User: What surface does this minibinder cover on its target, a bacterial HD domain-containing protein?

Target: MSGLMKGVLYMDINTQVSESTCNLALLIKAKRIAYKAHEGQTDMSGMPYIEHPLVVSYRCGSIDSKIVGMLHDVIEDTDVSYDDLRAEGFPEHIIEAVRCVTKEDGWDEESYFTRIKANPIAREVKINDLMHNLDEYRVVTPTRHLIEKRVKYRRELAFLQGYSDTL

Starting binder: MSDFFKELKKLSKEDLKDVIELLKEIREEFEKSSSDDEFIKKMDKLVNKFYEKQKGSSSEVLEAFFDIIQETVISLIYK

Folding the sequences together gives this model.
Amino acid sequence: MSGLMKGVLYMDINTQVSESTCNLALLIKAKRIAYKAHEGQTDMSGMPYIEHPLVVSYRCGSIDSKIVGMLHDVIEDTDVSYDDLRAEGFPEHIIEAVRCVTKEDGWDEESYFTRIKANPIAREVKINDLMHNLDEYRVVTPTRHLIEKRVKYRRELAFLQGYSDTL
Amino acid sequence: MSDFFKELKKLSKEDLKDVIELLKEIREEFEKSSSDDEFIKKMDKLVNKFYEKQKGSSSEVLEAFFDIIQETVISLIYK
Repeated sequence: MSGLMKGVLYMDINTQVSESTCNLALLIKAKRIAYKAHEGQTDMSGMPYIEHPLVVSYRCGSIDSKIVGMLHDVIEDTDVSYDDLRAEGFPEHIIEAVRCVTKEDGWDEESYFTRIKANPIAREVKINDLMHNLDEYRVVTPTRHLIEKRVKYRRELAFLQGYSDTL
Repeated sequence: MSDFFKELKKLSKEDLKDVIELLKEIREEFEKSSSDDEFIKKMDKLVNKFYEKQKGSSSEVLEAFFDIIQETVISLIYK
């Protein structure tokens, strides 16, 4: 049972449908922005980079987390700014979740993962980001660097999923 | 998959026929539209008209419709 659906059952049906359509429109817009922003980028295996945010977004369970999953690398890896996202009509709670998962200048690992864990949308997106990255590394012949990254990613997952209190 | 299958079983034959026809129209508009804005406007009209027709339905049926329609549109977004 969707919590959103229960929260609006005694509202006008046209309002319920209009809010749902608006949220789906934002997801469509997020996809368009990510496609344009990542154009020409490739992953480690030579595939179009857009496949990564598509998978992360798909695996997220809510429309909000799907939107953030679609956009989660656009600030970090492209020329898109937070003000560009505001101009496109994304609400502040979406922009805040994107900020939580974005590594900004001077970022520090403990603070970064702590704020992600505290934001339910960012937490879900980052878990799926790490899981997809681990899937990608499985198909590449591992170097020492890649083995060390996989160990790090599993530690980060354990922290975000609540299996560990420390990084 | 099993949860989606169970939601479909909650619908009468008539309800299922109605929602399948709506989903067909949405897919057609998705393929025909020249822009995201055009698609969103047409989808909004189709879904609103559908729900106006369904005002007498139980909350359980309306929720099943909502889930089915949302999942279909989401699936189109990722294709």

Reply: It covers a largely hydrophobic helical face running from target I13 through V17 and L24 to I28, plus a neighbouring patch around S57, Y58, K66 and M70. The binder's third and fourth helices make the contacts. All structures here are computed, and each substitution's effect is inferred from a predicted interface score, not measured.

User: Binder F66, in helix 4, rests against target S20. What does F66Y do?

Reply: It is predicted to diminish binding sharply. The binder can no longer be placed reliably, so there are no new contacts to interpret. The added hydroxyl may be costly to bury at a site that suits nonpolar side chains.

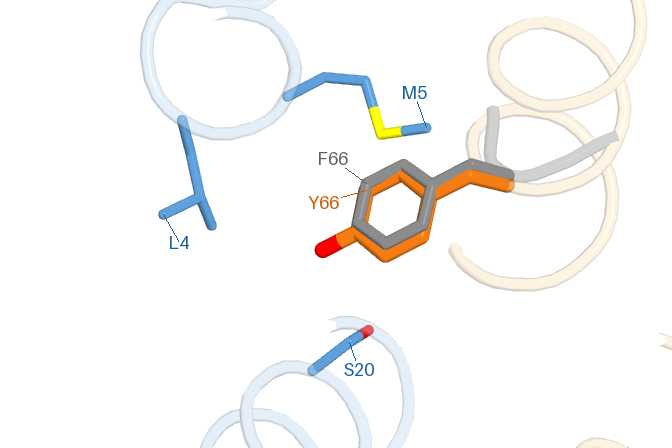
F66Y is shown with the old side chain in gray, the new one in orange, and target L4, M5 and S20 in blue. Dashes in these pictures mark polar contacts in a single prediction; the discussion ignores those that don't recur across predictions.

User: What about F39E? That helix 3 phenylalanine lies against target I28.

Reply: This variant is far inferior to the start by the score, with no dependable binding arrangement. Glutamate probably cannot replace an aromatic ring against isoleucine, which offers its charge no partner.

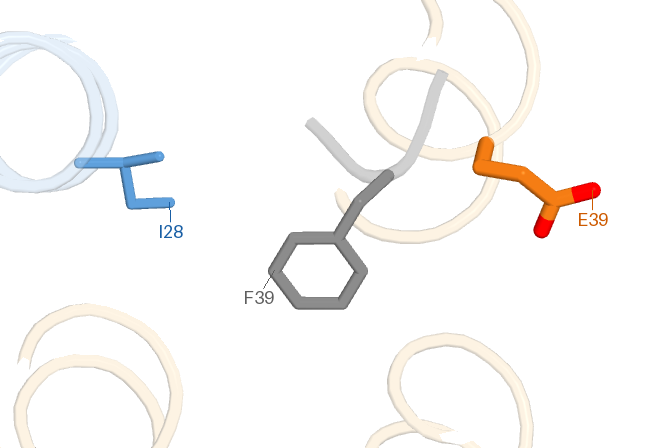
Binder F39E is shown beside target I28.

User: Binder E63, in helix 4, has no consistent target contact. How does E63R fare?

Reply: It is expected to hurt a great deal, and the binder's placement becomes uncertain. The charge reversal may matter, but the starting contacts do not explain the result.

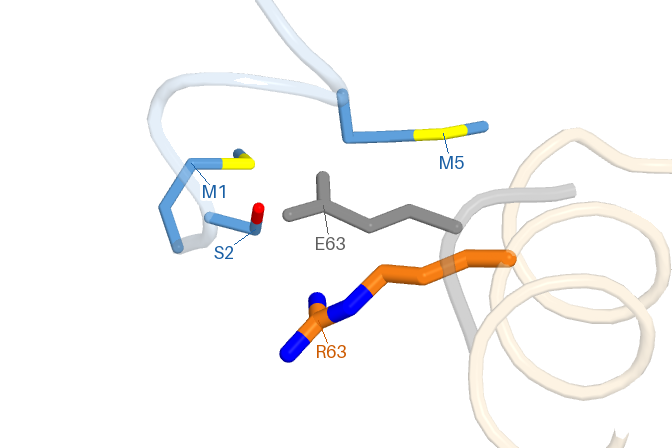
Binder E63R appears with target M1, S2 and M5.

User: In the binder, E52 grazes target N14 and Q70 leans on target I63. What happens with E52D+Q70I?

Reply: The pair is predicted to bind much worse than the start, and no convincing complex emerges. Shortening the helix 3 acid or losing the helix 4 amide could each be responsible, and this variant cannot separate them.

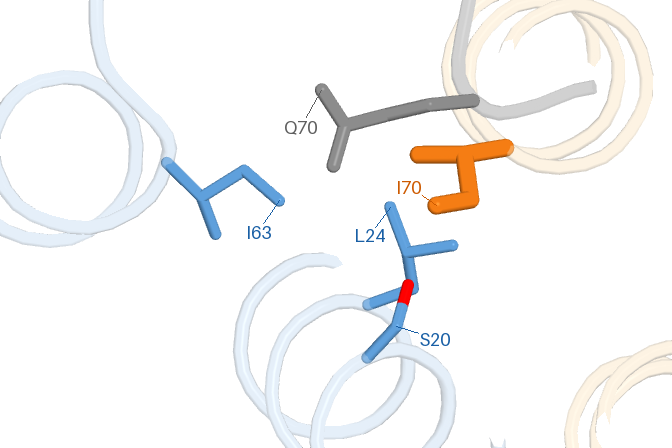
Binder Q70I is drawn with target S20, L24 and I63.

User: Binder Y78, near the end of helix 4, hydrogen-bonds to the side chain and backbone of target S57 and nestles against Y58, K66 and M70. What about Y78R?

Reply: Predicted binding falls steeply, leaving no trustworthy placement. Arginine probably fills this patch less well than a flat ring, and it would bring positive charge near target K66.

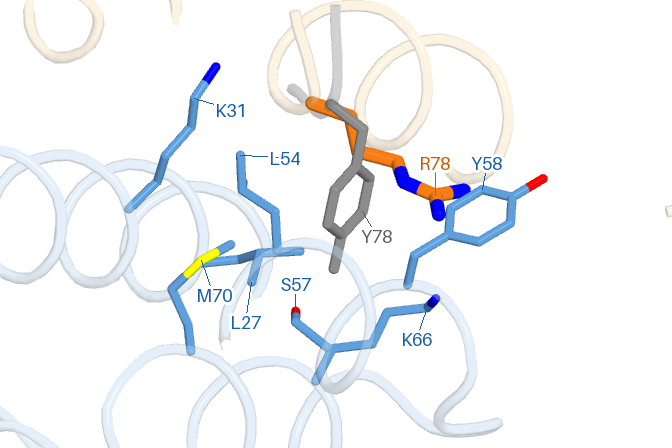
Binder Y78R is shown among target residues including S57, Y58, K66 and M70.

User: Next door, binder I77 touches target L27 and I28, and its backbone hydrogen-bonds to K31. How does I77M compare?

Reply: By the score it is far inferior to the start, and its contacts cannot be assigned with confidence. Methionine is also hydrophobic, so the site may depend on isoleucine's compact, branched shape.

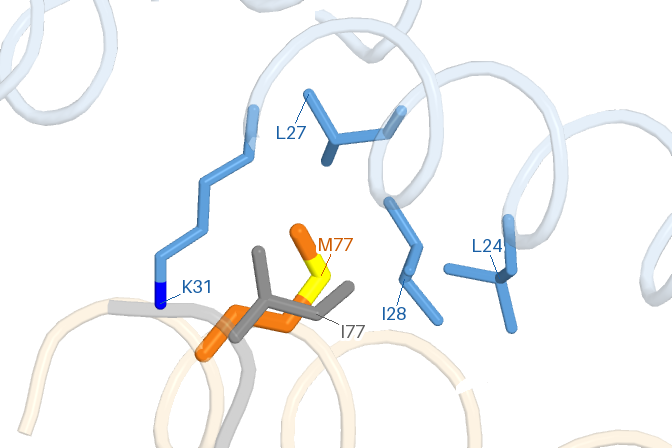
Binder I77M appears with target L24, L27, I28 and K31.

User: Binder S59, early in helix 4, sits against target L9. What does S59Q do?

Reply: It is predicted to boost binding, and this variant becomes the running best. Q59 only brushes target Y10, while binder F66 gains contact with target V17. The benefit may come from a small shift in how the helix sits more than from the glutamine's own contact.

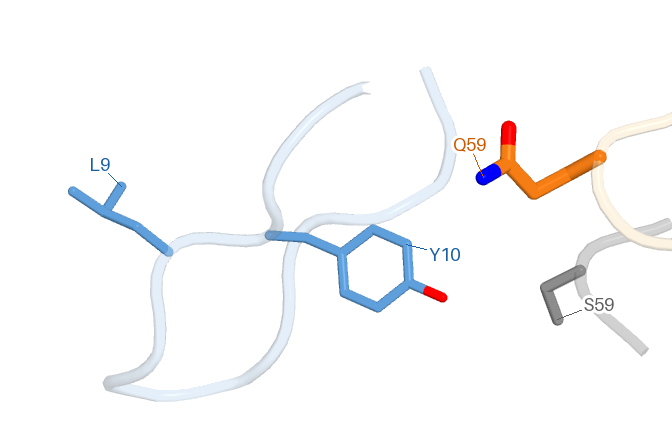
Binder S59Q is shown near target L9 and Y10.

User: With Q59 kept, what about Y51R? This helix 3 tyrosine covers target I13 and V17.

Reply: The variant is predicted to bind far worse than the running best. R51 hydrogen-bonds to target N14 and still touches V17, but leaves I13. Binder D44 also loses its packing with target T21, as does binder F66 with target Q16 and S20. The new hydrogen bond apparently cannot repay the lost packing.

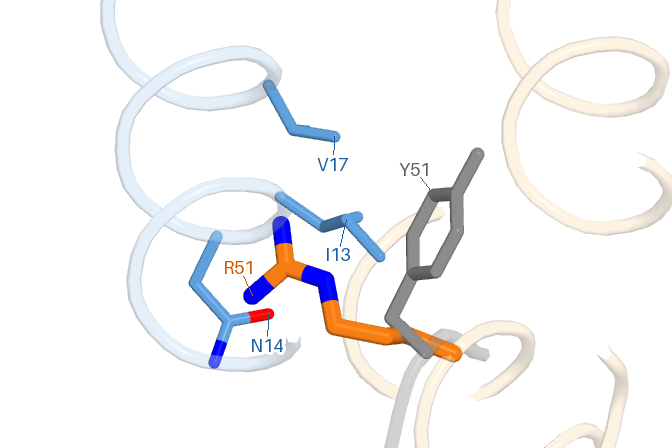
Binder Y51R is drawn with target I13, N14 and V17.

User: And Y51F, at the same contact with target I13 and V17?

Reply: That substitution is expected to help, and it joins S59Q in the running best. F51 keeps both hydrophobic partners. Target T21 now meets binder V47 and makes a hydrogen bond with binder D44 in place of simple packing. The ring is likely the useful part, suiting this nonpolar spot better without its hydroxyl.

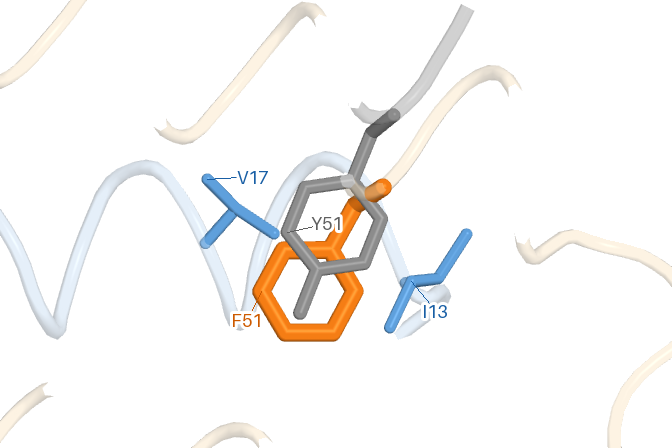
Binder Y51F appears beside target I13 and V17.

User: What does I77E do where the binder's isoleucine meets target L27, I28 and K31?

Reply: A large loss of binding is predicted, with no reliable docking. Although target K31 could offer a charge partner, glutamate probably sacrifices the close hydrophobic fit. As with methionine, the result points to a need for isoleucine's shape.

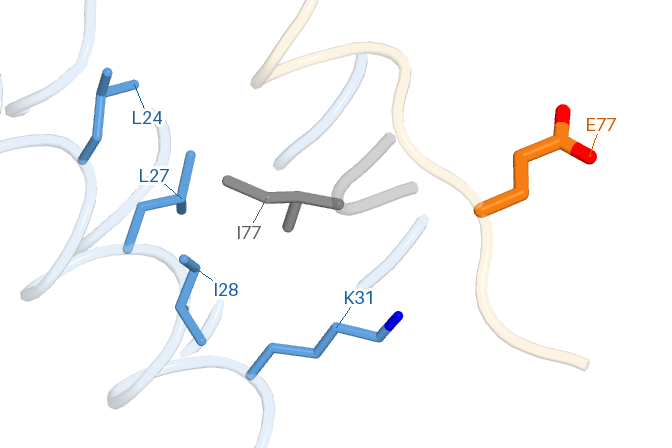
Binder I77E is shown with target L24, L27, I28 and K31.

User: Binder E7, in helix 1, makes no lasting target contact, while F66 now touches target I13, Q16, V17 and S20. How does E7H+F66L fare?

Reply: It is superior by the score, so both substitutions are carried forward. L66 retains target Q16, V17 and S20 but not I13, and H7 has no regular partner. A smaller nonpolar side chain may settle more easily against the target helix. That makes F66L the likelier contributor, though no variant isolates it.

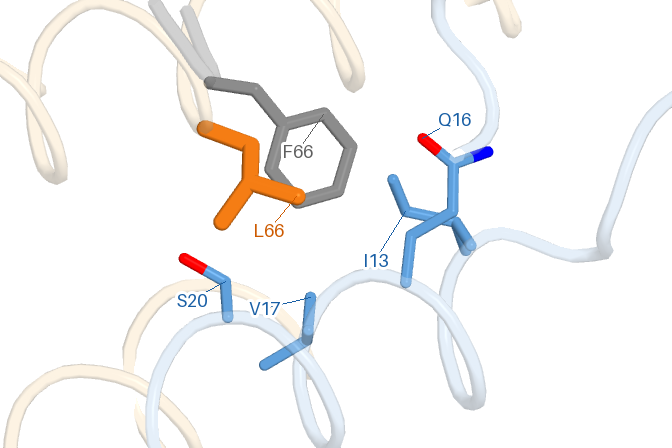
Binder F66L is drawn with target I13, Q16, V17 and S20.

User: With that leucine against target Q16, V17 and S20, what follows from L66H?

Reply: It is predicted to bind worse, so leucine stays. H66 touches target V17 and S20 and hydrogen-bonds to S20, but gives up Q16. Binder M43 and V47 also lose contact with target L24 and T21, respectively. Together with the tyrosine variant, this suggests that polar groups fit poorly here, even when they find a partner.

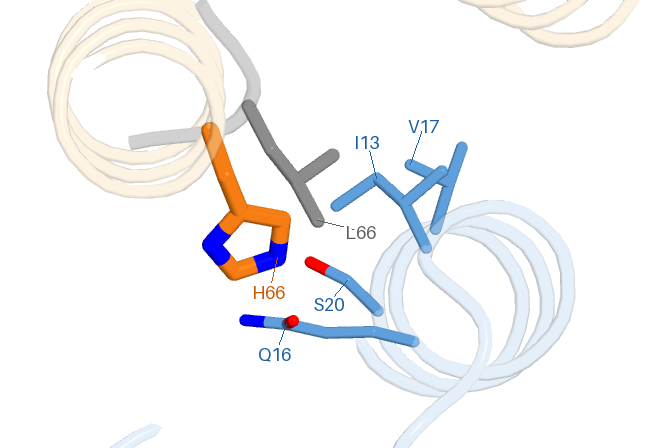
Binder L66H appears with target I13, Q16, V17 and S20.

User: Neither binder K9, in helix 1, nor S12, in the following loop, consistently touches the target. What about K9A+S12D?

Reply: Predicted binding is essentially unchanged, and the pair is not carried forward. A9 and D12 also stay out of the interface, which probably explains their lack of effect.

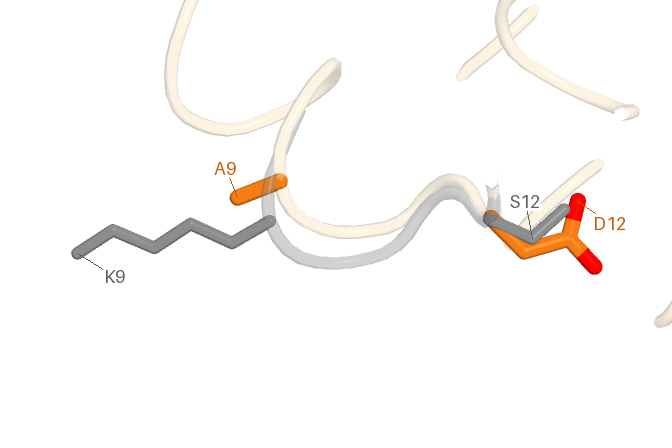
Binder K9A+S12D is shown, with no target residue close enough to draw.

User: Binder Y78 still hydrogen-bonds to target S57 and lies against Y58, K66 and M70. What does Y78F do?

Reply: It comes out about level by the score, and the running best keeps tyrosine. F78 sits against target S57, Y58 and M70, without the hydrogen bonds or the K66 contact. Set beside the arginine variant, this suggests that the ring matters more than the hydroxyl.

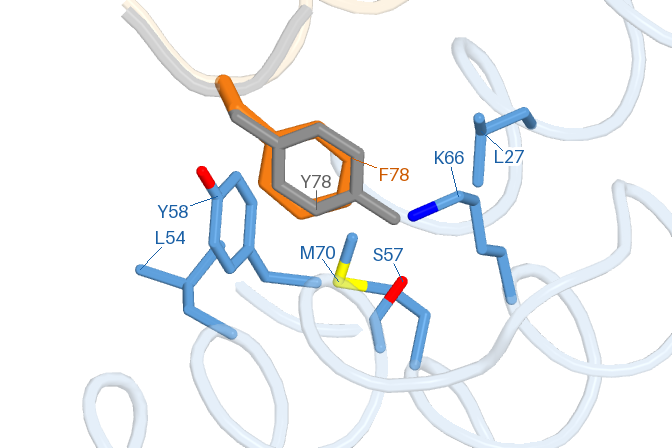
Binder Y78F is drawn among target residues including S57, Y58, K66 and M70.

User: In the binder's helix 3, D36 contacts target I28 and N48 just reaches target V17. How does D36N+N48S compare?

Reply: It is expected to hurt badly, and the binder has no well-defined placement. D36 forms a salt bridge with target R32 in the starting design, so its charge might matter. However, that bridge is not evident in the running best, and N48S could also be responsible.

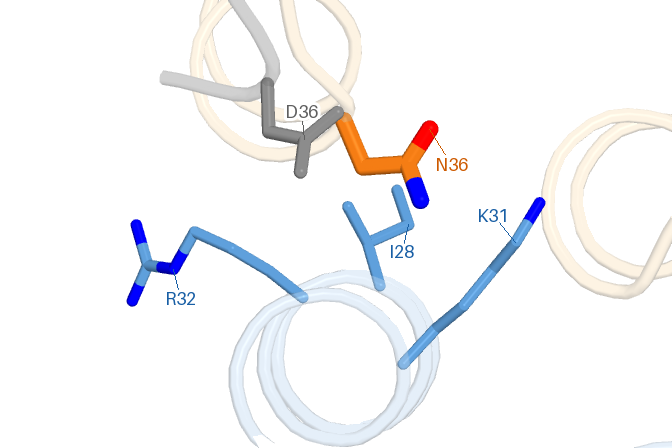
Binder D36N appears with target I28, K31 and R32.

User: Which design is best overall?

Reply: The one carrying E7H+Y51F+S59Q+F66L, which is predicted to bind far better than the start and has a confidently modelled interface.

Final binder: MSDFFKHLKKLSKEDLKDVIELLKEIREEFEKSSSDDEFIKKMDKLVNKFFEKQKGSSQEVLEAFLDIIQETVISLIYK

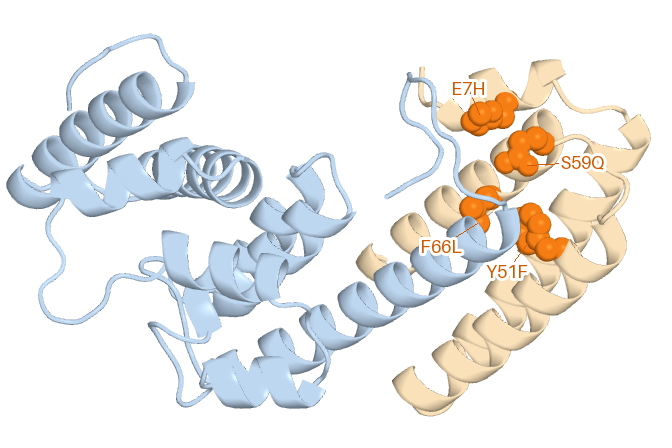
The final complex shows the target in pale blue and the binder in pale orange, with side chains that differ from the start as orange spheres.

User: What does this target want from a binder?

Reply: The predictions favor two helices presenting a well-fitted hydrophobic face. On binder helix 3, F39 and I40 cover target I28, M43 meets L24, V47 meets T21, and F51 covers I13 and V17. On helix 4, they favor a nonpolar residue such as leucine at 66, isoleucine at 77, and either tyrosine or phenylalanine at 78, with V73 and I74 against target L24.

Polar contacts accompany this core in the final model: binder D44, E63 and Q70 hydrogen-bond to target T21, Q16 and S20, respectively. Glutamine is favored over serine at binder position 59, while positions 9 and 12 tolerate the changes tried.

The predictions argue against placing charge at binder positions 39, 51, 77 or 78, a polar ring at 66, methionine at 77, or arginine at 63. They also disfavor E52D+Q70I and D36N+N48S as pairs. At the hydrophobic positions, preserving packing is expected to serve better than trading it for a new hydrogen bond.